Client: The target is a PqqD family protein from Eubacteriales: MKIKNGFVMKEVAGSNVVVKVCGNVDFDSMMTLNESAAILWKKLEDGADFAQLIETLLTEYETNRKTAEKDVLVFVKKLEDAGILE

The starting binder is a nanobody, numbered sequentially along its chain: QVQLQESGGGLVQAGGSLRLSCAASGSSISTLIAGWYRQAPGKEREFVATILSGGYIHYADSVKGRFTISRDNAKNTVYLQMNSLKPEDTAVYYCAVIEVPPGWSNDAYEYWGQGTQVTVSS

Structure prediction before any mutation:
């Protein structure tokens, strides 16, 4: 799983914001990611599978596997629905 | 509200196969995260497999290569094909779906079936 070209994440006013860039920035496509989602986004920029994303959360946070699994599933679903994944 | 009904469980010898079905009503599985979980006696419920609406699939390491999750959107049904069954696979198998609202909220709604017993004899 990998982020498509043309989507960038930037820090704006203390928040992590993803926008579509098709020559120019499309602010109508703007979405805000929380801290854990931003970490997962960075892994997906290089390409990652579900196991790698889950282990990233388990390494970066004091969370359990069940919570990490659910958070990854929900996040990937949102990216898939938005057409952001290759 | 989503209602789920599992079927296809039973008694099977080690090395055998079973196909579990999960019929959904109240919502289309084409828009849901769908998955299978299992609980052996005296153990916590554990993840088995999941399939996302766009076709991404994830398996637990213990079942990878032996189990296959699939869905039929026309029948609104999720399947788990279980091959090369082992006594360790003995559990109640639960179907579950997650409804994720549009947008970037943290909301997600879980719906669970009642479970179907799978027993693998040695």
């Amino acid at each position: 799983m990998k982020i498509k070209n043309g989507f960038v994440m930037k820090e704006v006013a203390g928040s992590n914001v993803v926008v579509k860039v098709c020559g120019n920035v499309d602010f109508d496509s703007m979405m805000t990611l929380n801290e854990s989602a931003a970490i997962l986004w960075k892994k997906l920029e290089d390409g990652a599978d579900f196991a790698q994303l889950i282990e990233t959360l388990l390494t970066e946070y004091e969370t359990n596997r069940k919570t990490a699994e659910k958070d990854v599933l929900v996040f990937v679903k949102k990216l898939e629905d938005a057409g952001i994944l290759e | 509200q989503v209602q789920l009904q599992e079927s296809g469980g039973g008694l099977v010898q080690a090395g055998g196969s079973l196909r579990l079905s999960c019929a959904a009503s109240g919502s289309s599985i084409s828009t849901l995260i769908a998955g299978w979980y299992r609980q052996a006696p005296g153990k916590e419920r554990e993840f088995v497999a999941t399939i996302l609406s766009g076709g991404y699939i994830h398996y637990a390491d213990s079942v990878k290569g032996r189990f296959t999750i699939s869905r039929d959107n026309a029948k609104n049904t999720v399947y788990l094909q279980m091959n090369s069954l082992k006594p360790e696979d003995t559990a109640v198998y639960y179907c579950a779906v997650i409804e994720v609202p549009p947008g970037w909220s943290n909301d997600a709604y879980e719906y669970w079936g009642q479970g179907t017993q799978v027993t693998v004899s040695s």

Consultant: All structures and binding effects discussed here are computed predictions, not measurements.

Client: Does the I57W+W104D variant weaken or strengthen the binder's association with the target?

Consultant: Neither, by prediction, so the starting design remains the current lead. Binder position 57 only grazes target F50 with either side chain. D104 gives up the tryptophan's contacts with target M31, K78 and L79, and the structure doesn't explain why that is tolerated.

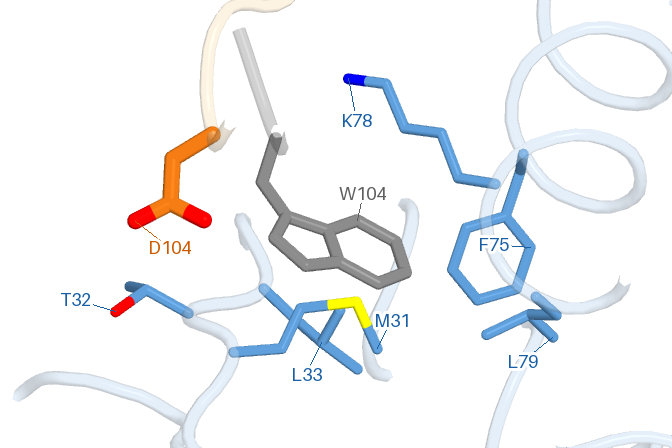
W104D near target M31, K78 and L79, with the old side chain gray, the new one orange and target residues blue. Throughout, dashed lines are the polar contacts of just the one model drawn; the discussion ignores those that don't recur across predictions.

Client: What is the expected binding outcome of Y56R?

Consultant: Probably much improved binding, and this becomes the current lead. Like tyrosine, arginine lies against target M1, F50, E80 and L85 and hydrogen-bonds to the E86 backbone. Its positive tip adds a salt bridge with target E80, the likely source of the gain.

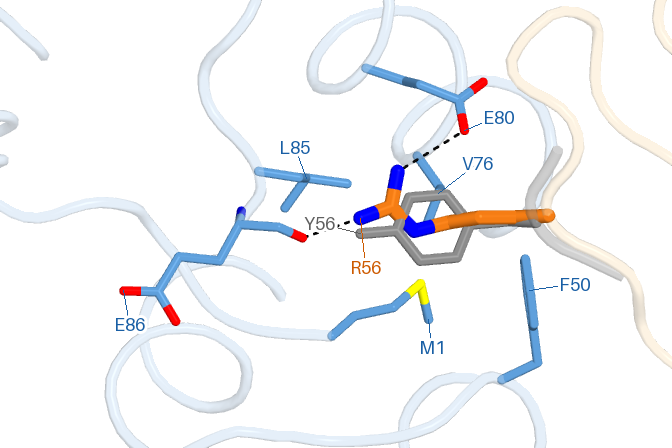
Y56R among target M1, F50, E80, L85 and E86.

Client: Would G54Y+W104I+S105W disrupt binding?

Consultant: Yes, predicted binding weakens. Binder Y54 rests against target E80 in place of a backbone hydrogen bond, and I104 loses the hydrophobic patch around target M31, F75 and L79. Binder W105 trades target K78 for T32 and L33. No single mutation can be blamed.

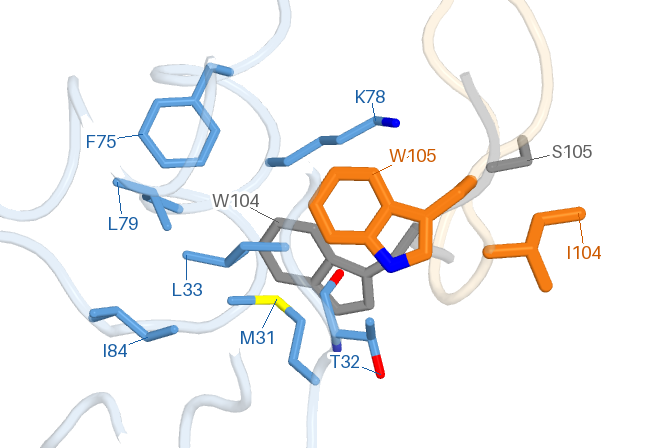
W104I and S105W near target M31, T32, L33 and K78.

Client: Tell me whether A34S+R56Y+A108G affects binding.

Consultant: It seems to: modelled binding weakens. Binder position 34 makes no lasting contact either way, and G108 gains a backbone hydrogen bond to target K70. Losing the arginine's salt bridge with target E80 probably outweighs that.

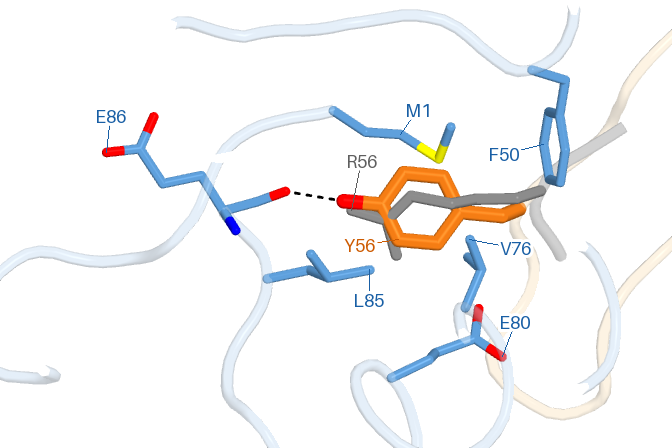
R56Y beside target M1, E80 and L85.

Client: If the current lead acquires T31V, which direction would binding move?

Consultant: Probably nowhere; the prediction stays flat and T31 is kept. This binder residue hydrogen-bonds to target K77 through its backbone, which valine can do too.

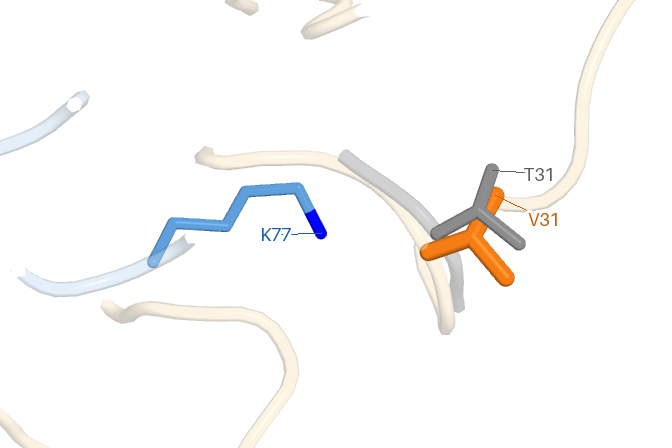
T31V next to target K77.

Client: Does T50N+H58Q weaken the interaction?

Consultant: Yes, it is predicted to. Binder position 50 still meets target L73, and 58 still meets target F50, so the contacts offer no clear cause. Polar amides may be poor partners for those hydrophobic residues.

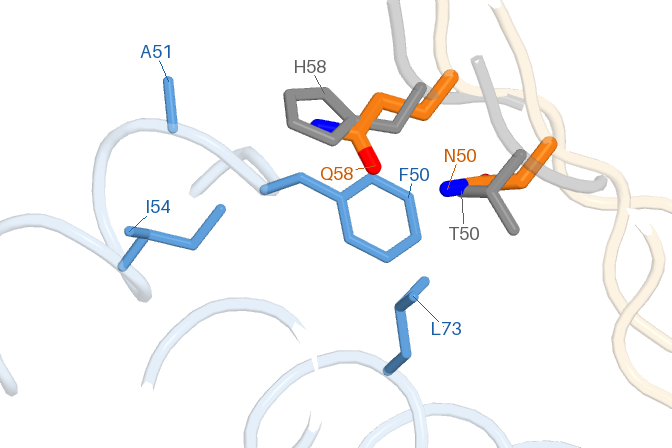
T50N and H58Q near target F50 and L73.

Client: Does T31E+H58L+A108Y weaken or strengthen the association?

Consultant: Weakens it, in the model. Binder L58 adds target M1 and Y108 settles against target K70 and V74. However, E31 loses the backbone bond to target K77, and binder L52 leaves target F50, K77 and E80. The gains apparently don't cover the losses.

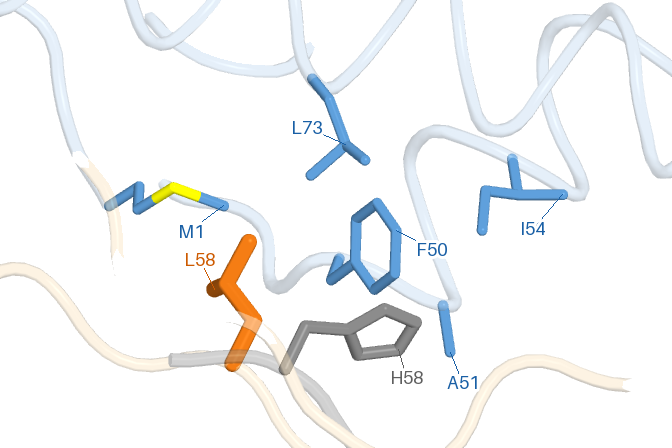
H58L near target M1 and F50.

Client: What outcome is expected for H58F+E110Q?

Consultant: Probably unchanged binding, so neither is kept. Histidine touches only target F50, whereas phenylalanine also reaches M1, L73 and V76. Binder Q110 loses the salt bridge with target K70. The effects may cancel, or both may be small.

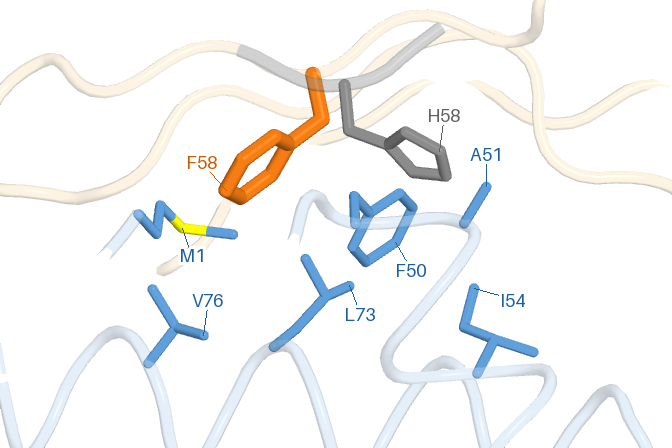
H58F among target M1, F50, L73 and V76.

Client: Would R56Y+W104F disrupt binding?

Consultant: Yes, severely, by prediction. The salt bridge with target E80 disappears, and the smaller ring at binder 104 retains only target M31 and K78. Reverting position 56 alone restores the much poorer starting design, so W104F need not be responsible.

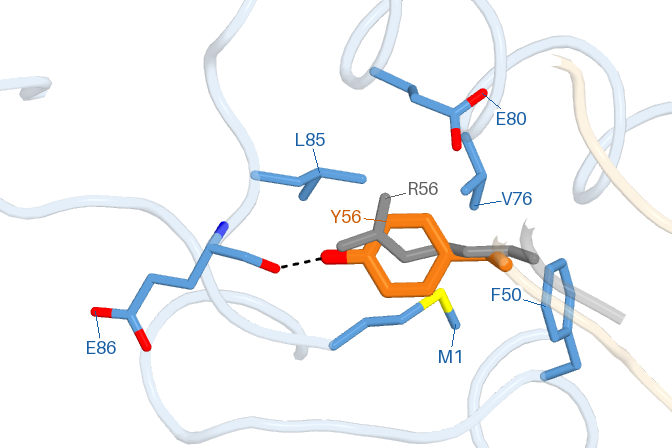
R56Y near target F50, E80 and E86.

Client: Tell me whether L52R affects binding.

Consultant: It seems to: predicted binding weakens sharply. Binder L52 nestles among target F50, V76, K77 and E80. The arginine variant cannot be placed reliably, so its contacts are unknown, but a long, positive side chain plausibly fits badly in a partly hydrophobic site beside a lysine.

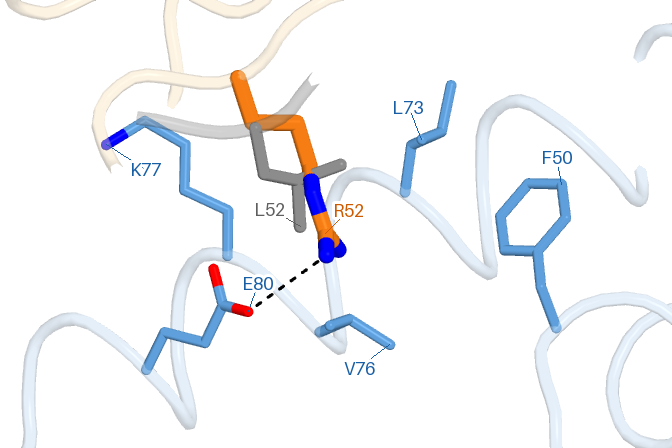
L52R with target F50, V76, K77 and E80.

Client: If the current lead acquires R56Y+A108G, which way would binding move?

Consultant: Downward, the model suggests. The backbones of binder G108 and P101 gain hydrogen bonds to target K70 and K78, respectively. These may soften the loss of the salt bridge with target E80 without making up for it.

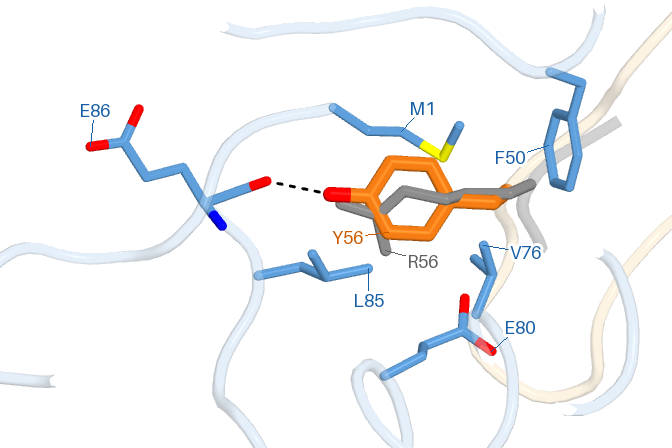
R56Y alongside target M1, F50 and E80.

Client: Does S28P+H58F weaken the interaction?

Consultant: No, the computed interaction is essentially unaffected, and the current lead stands. Binder position 28 has no stable contact before or after. F58 again spreads from target F50 to M1, L73 and V76, but binder L52 withdraws from target F50 and E80, perhaps an even trade.

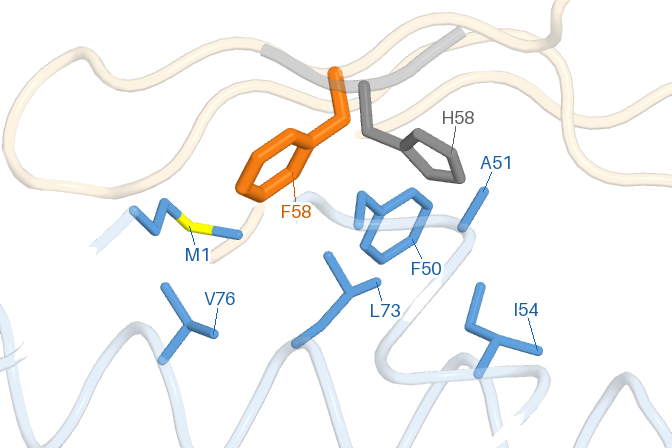
H58F facing target M1, F50, L73 and V76.

Client: Does R56S weaken or strengthen the association?

Consultant: It is predicted to weaken it. Serine touches target F50 and hydrogen-bonds to E80, but loses the salt bridge and the contacts with M1, L85 and E86. Since tyrosine also falls short, arginine's combination of charge and reach seems to matter.

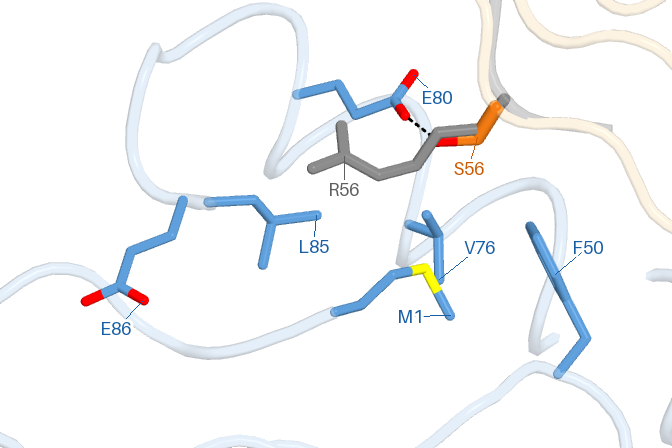
R56S near target F50, E80 and L85.

Client: What is the expected outcome of H58F+E99D+S105G?

Consultant: Probably improved binding, and all three join Y56R in the current lead. Binder F58 again covers target M1, F50, L73 and V76, while position 99 still has no stable contact. G105 keeps the backbone bond to target K78, and neighboring W104 gains target I84. Earlier H58F variants are neutral, so the other mutations may contribute, but none is isolated.

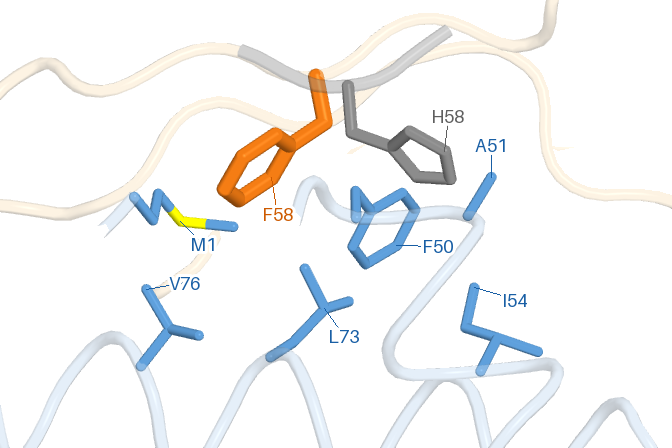
H58F with target M1, F50, L73 and V76.

Client: Would S28P disrupt binding?

Consultant: No, predicted binding looks undisturbed, and the mutation isn't kept. Neither serine nor proline steadily engages the target here.

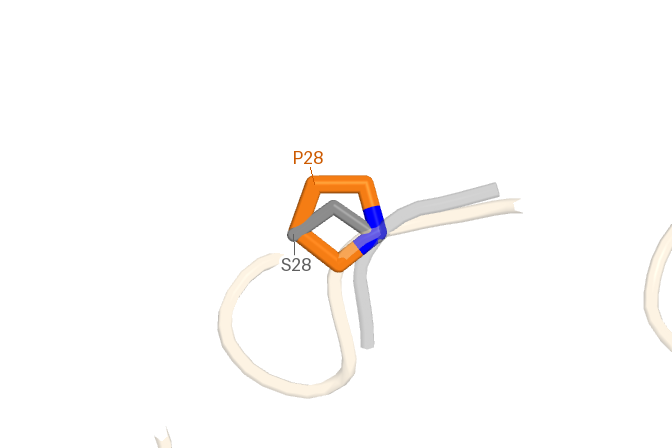
S28P, with no target residue close enough to draw.

Client: Tell me whether T31W+G54N affects binding.

Consultant: It seems to: computed binding weakens. Binder W31 only brushes target K77, like the threonine, and N54 turns a glancing contact with target E80 into a hydrogen bond. The cost may be indirect, as binder I33 loses target V74 and binder W104 exchanges target L33 for A82.

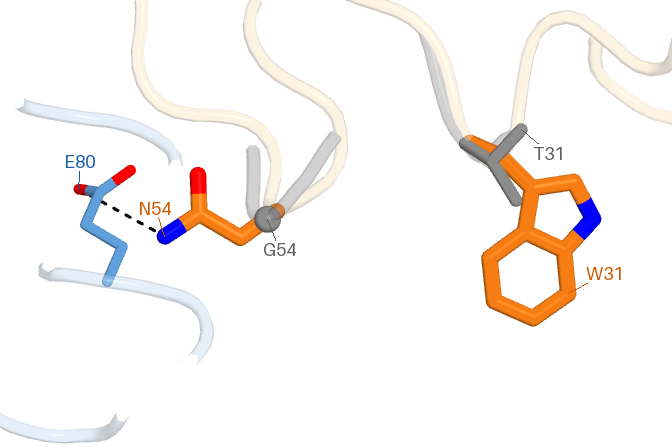
T31W and G54N, with target E80.

Client: If the current lead acquires T31R+I33L+G105Y, where would binding go?

Consultant: Steeply downward, by prediction. Binder R31 makes a backbone bond to target K77, but the leucine at 33 loses target V74. Y105 bonds to the target T32 backbone instead of K78, and binder N106 lets go of target N34. Added bulk at 105 may displace the CDR3 loop, though that effect isn't isolated.

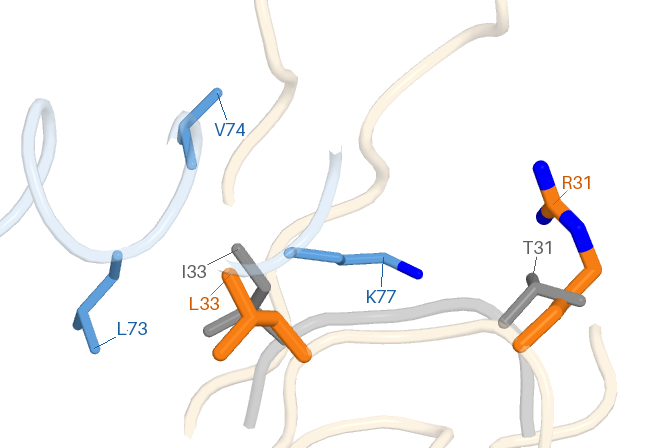
T31R and I33L near target L73, V74 and K77.

Client: Does T31S+L52A+V100T weaken the interaction?

Consultant: Yes, greatly, in the model. Binder S31 gains a backbone bond to target K77, but A52 no longer reaches target V76. T100 keeps target V74 and hydrogen-bonds to K77, yet loses valine's snug fit against K77 and K78. Reduced hydrophobic contact is a plausible cause.

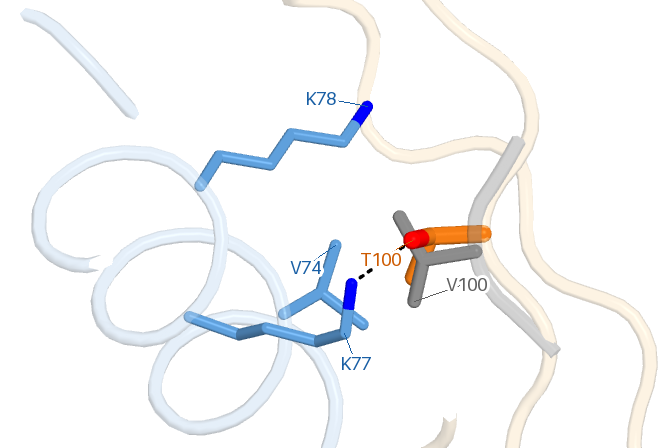
V100T beside target V74, K77 and K78.

Client: Does P101G+N106L weaken or strengthen the association?

Consultant: Strengthens it, by prediction, and both enter the current lead. Binder L106 trades a hydrogen bond with target N34 for a largely hydrophobic site at A37, D71, V74 and F75, plus a backbone bond to K70. Binder G101, unlike the proline, bonds to target K78 through its backbone, as P102 and G103 now do, perhaps because glycine frees the loop. The gain belongs to the pair, and comes despite binder E110 losing its salt bridge with target K70.

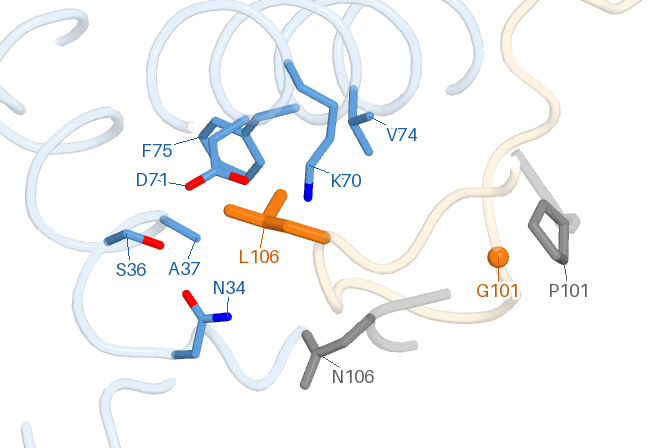
P101G and N106L near target A37, D71, V74, F75 and K78.

Client: Which design is best overall?

Consultant: The one carrying Y56R+H58F+E99D+P101G+S105G+N106L. It has a confidently modelled interface and is predicted to bind far better than the start: QVQLQESGGGLVQAGGSLRLSCAASGSSISTLIAGWYRQAPGKEREFVATILSGGRIFYADSVKGRFTISRDNAKNTVYLQMNSLKPEDTAVYYCAVIDVGPGWGLDAYEYWGQGTQVTVSS

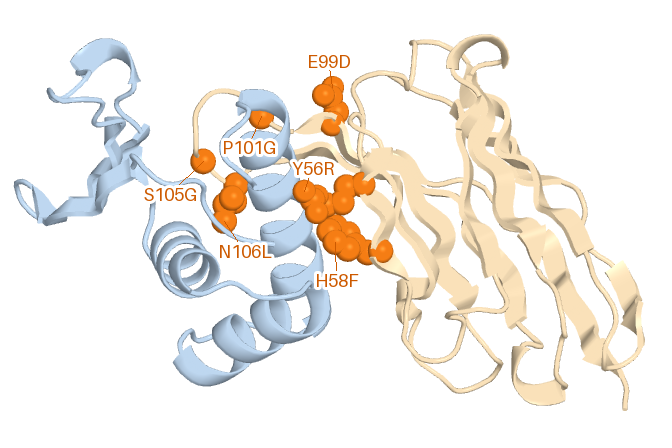
The final complex, with the target pale blue, the binder pale orange and side chains that differ from the start as orange spheres.

Client: What does this target want from a binder?

Consultant: The predictions favor a hydrophobic grip along the target helix from K70 to A82, with polar partners for its charged residues. The clearest preference is arginine at binder 56, paired with target E80. Leucine at binder 52 and valine at 100 sit against target V76 and V74, respectively, while S53 hydrogen-bonds to target K77 and D81.

Favored in combination are phenylalanine at binder 58 over target F50, leucine at 106 by target F75, and glycines at 101 and 105 in a loop that offers its backbone to target K78. Binder W104 makes broad contact, though an early variant loses it without a predicted net cost.

The predictions argue against tyrosine or serine at binder 56 and arginine at 52. More tentatively, since these mutations come in groups, they disfavor alanine at 52, polar replacements at 50, 58 and 100, and bulky aromatics at 105.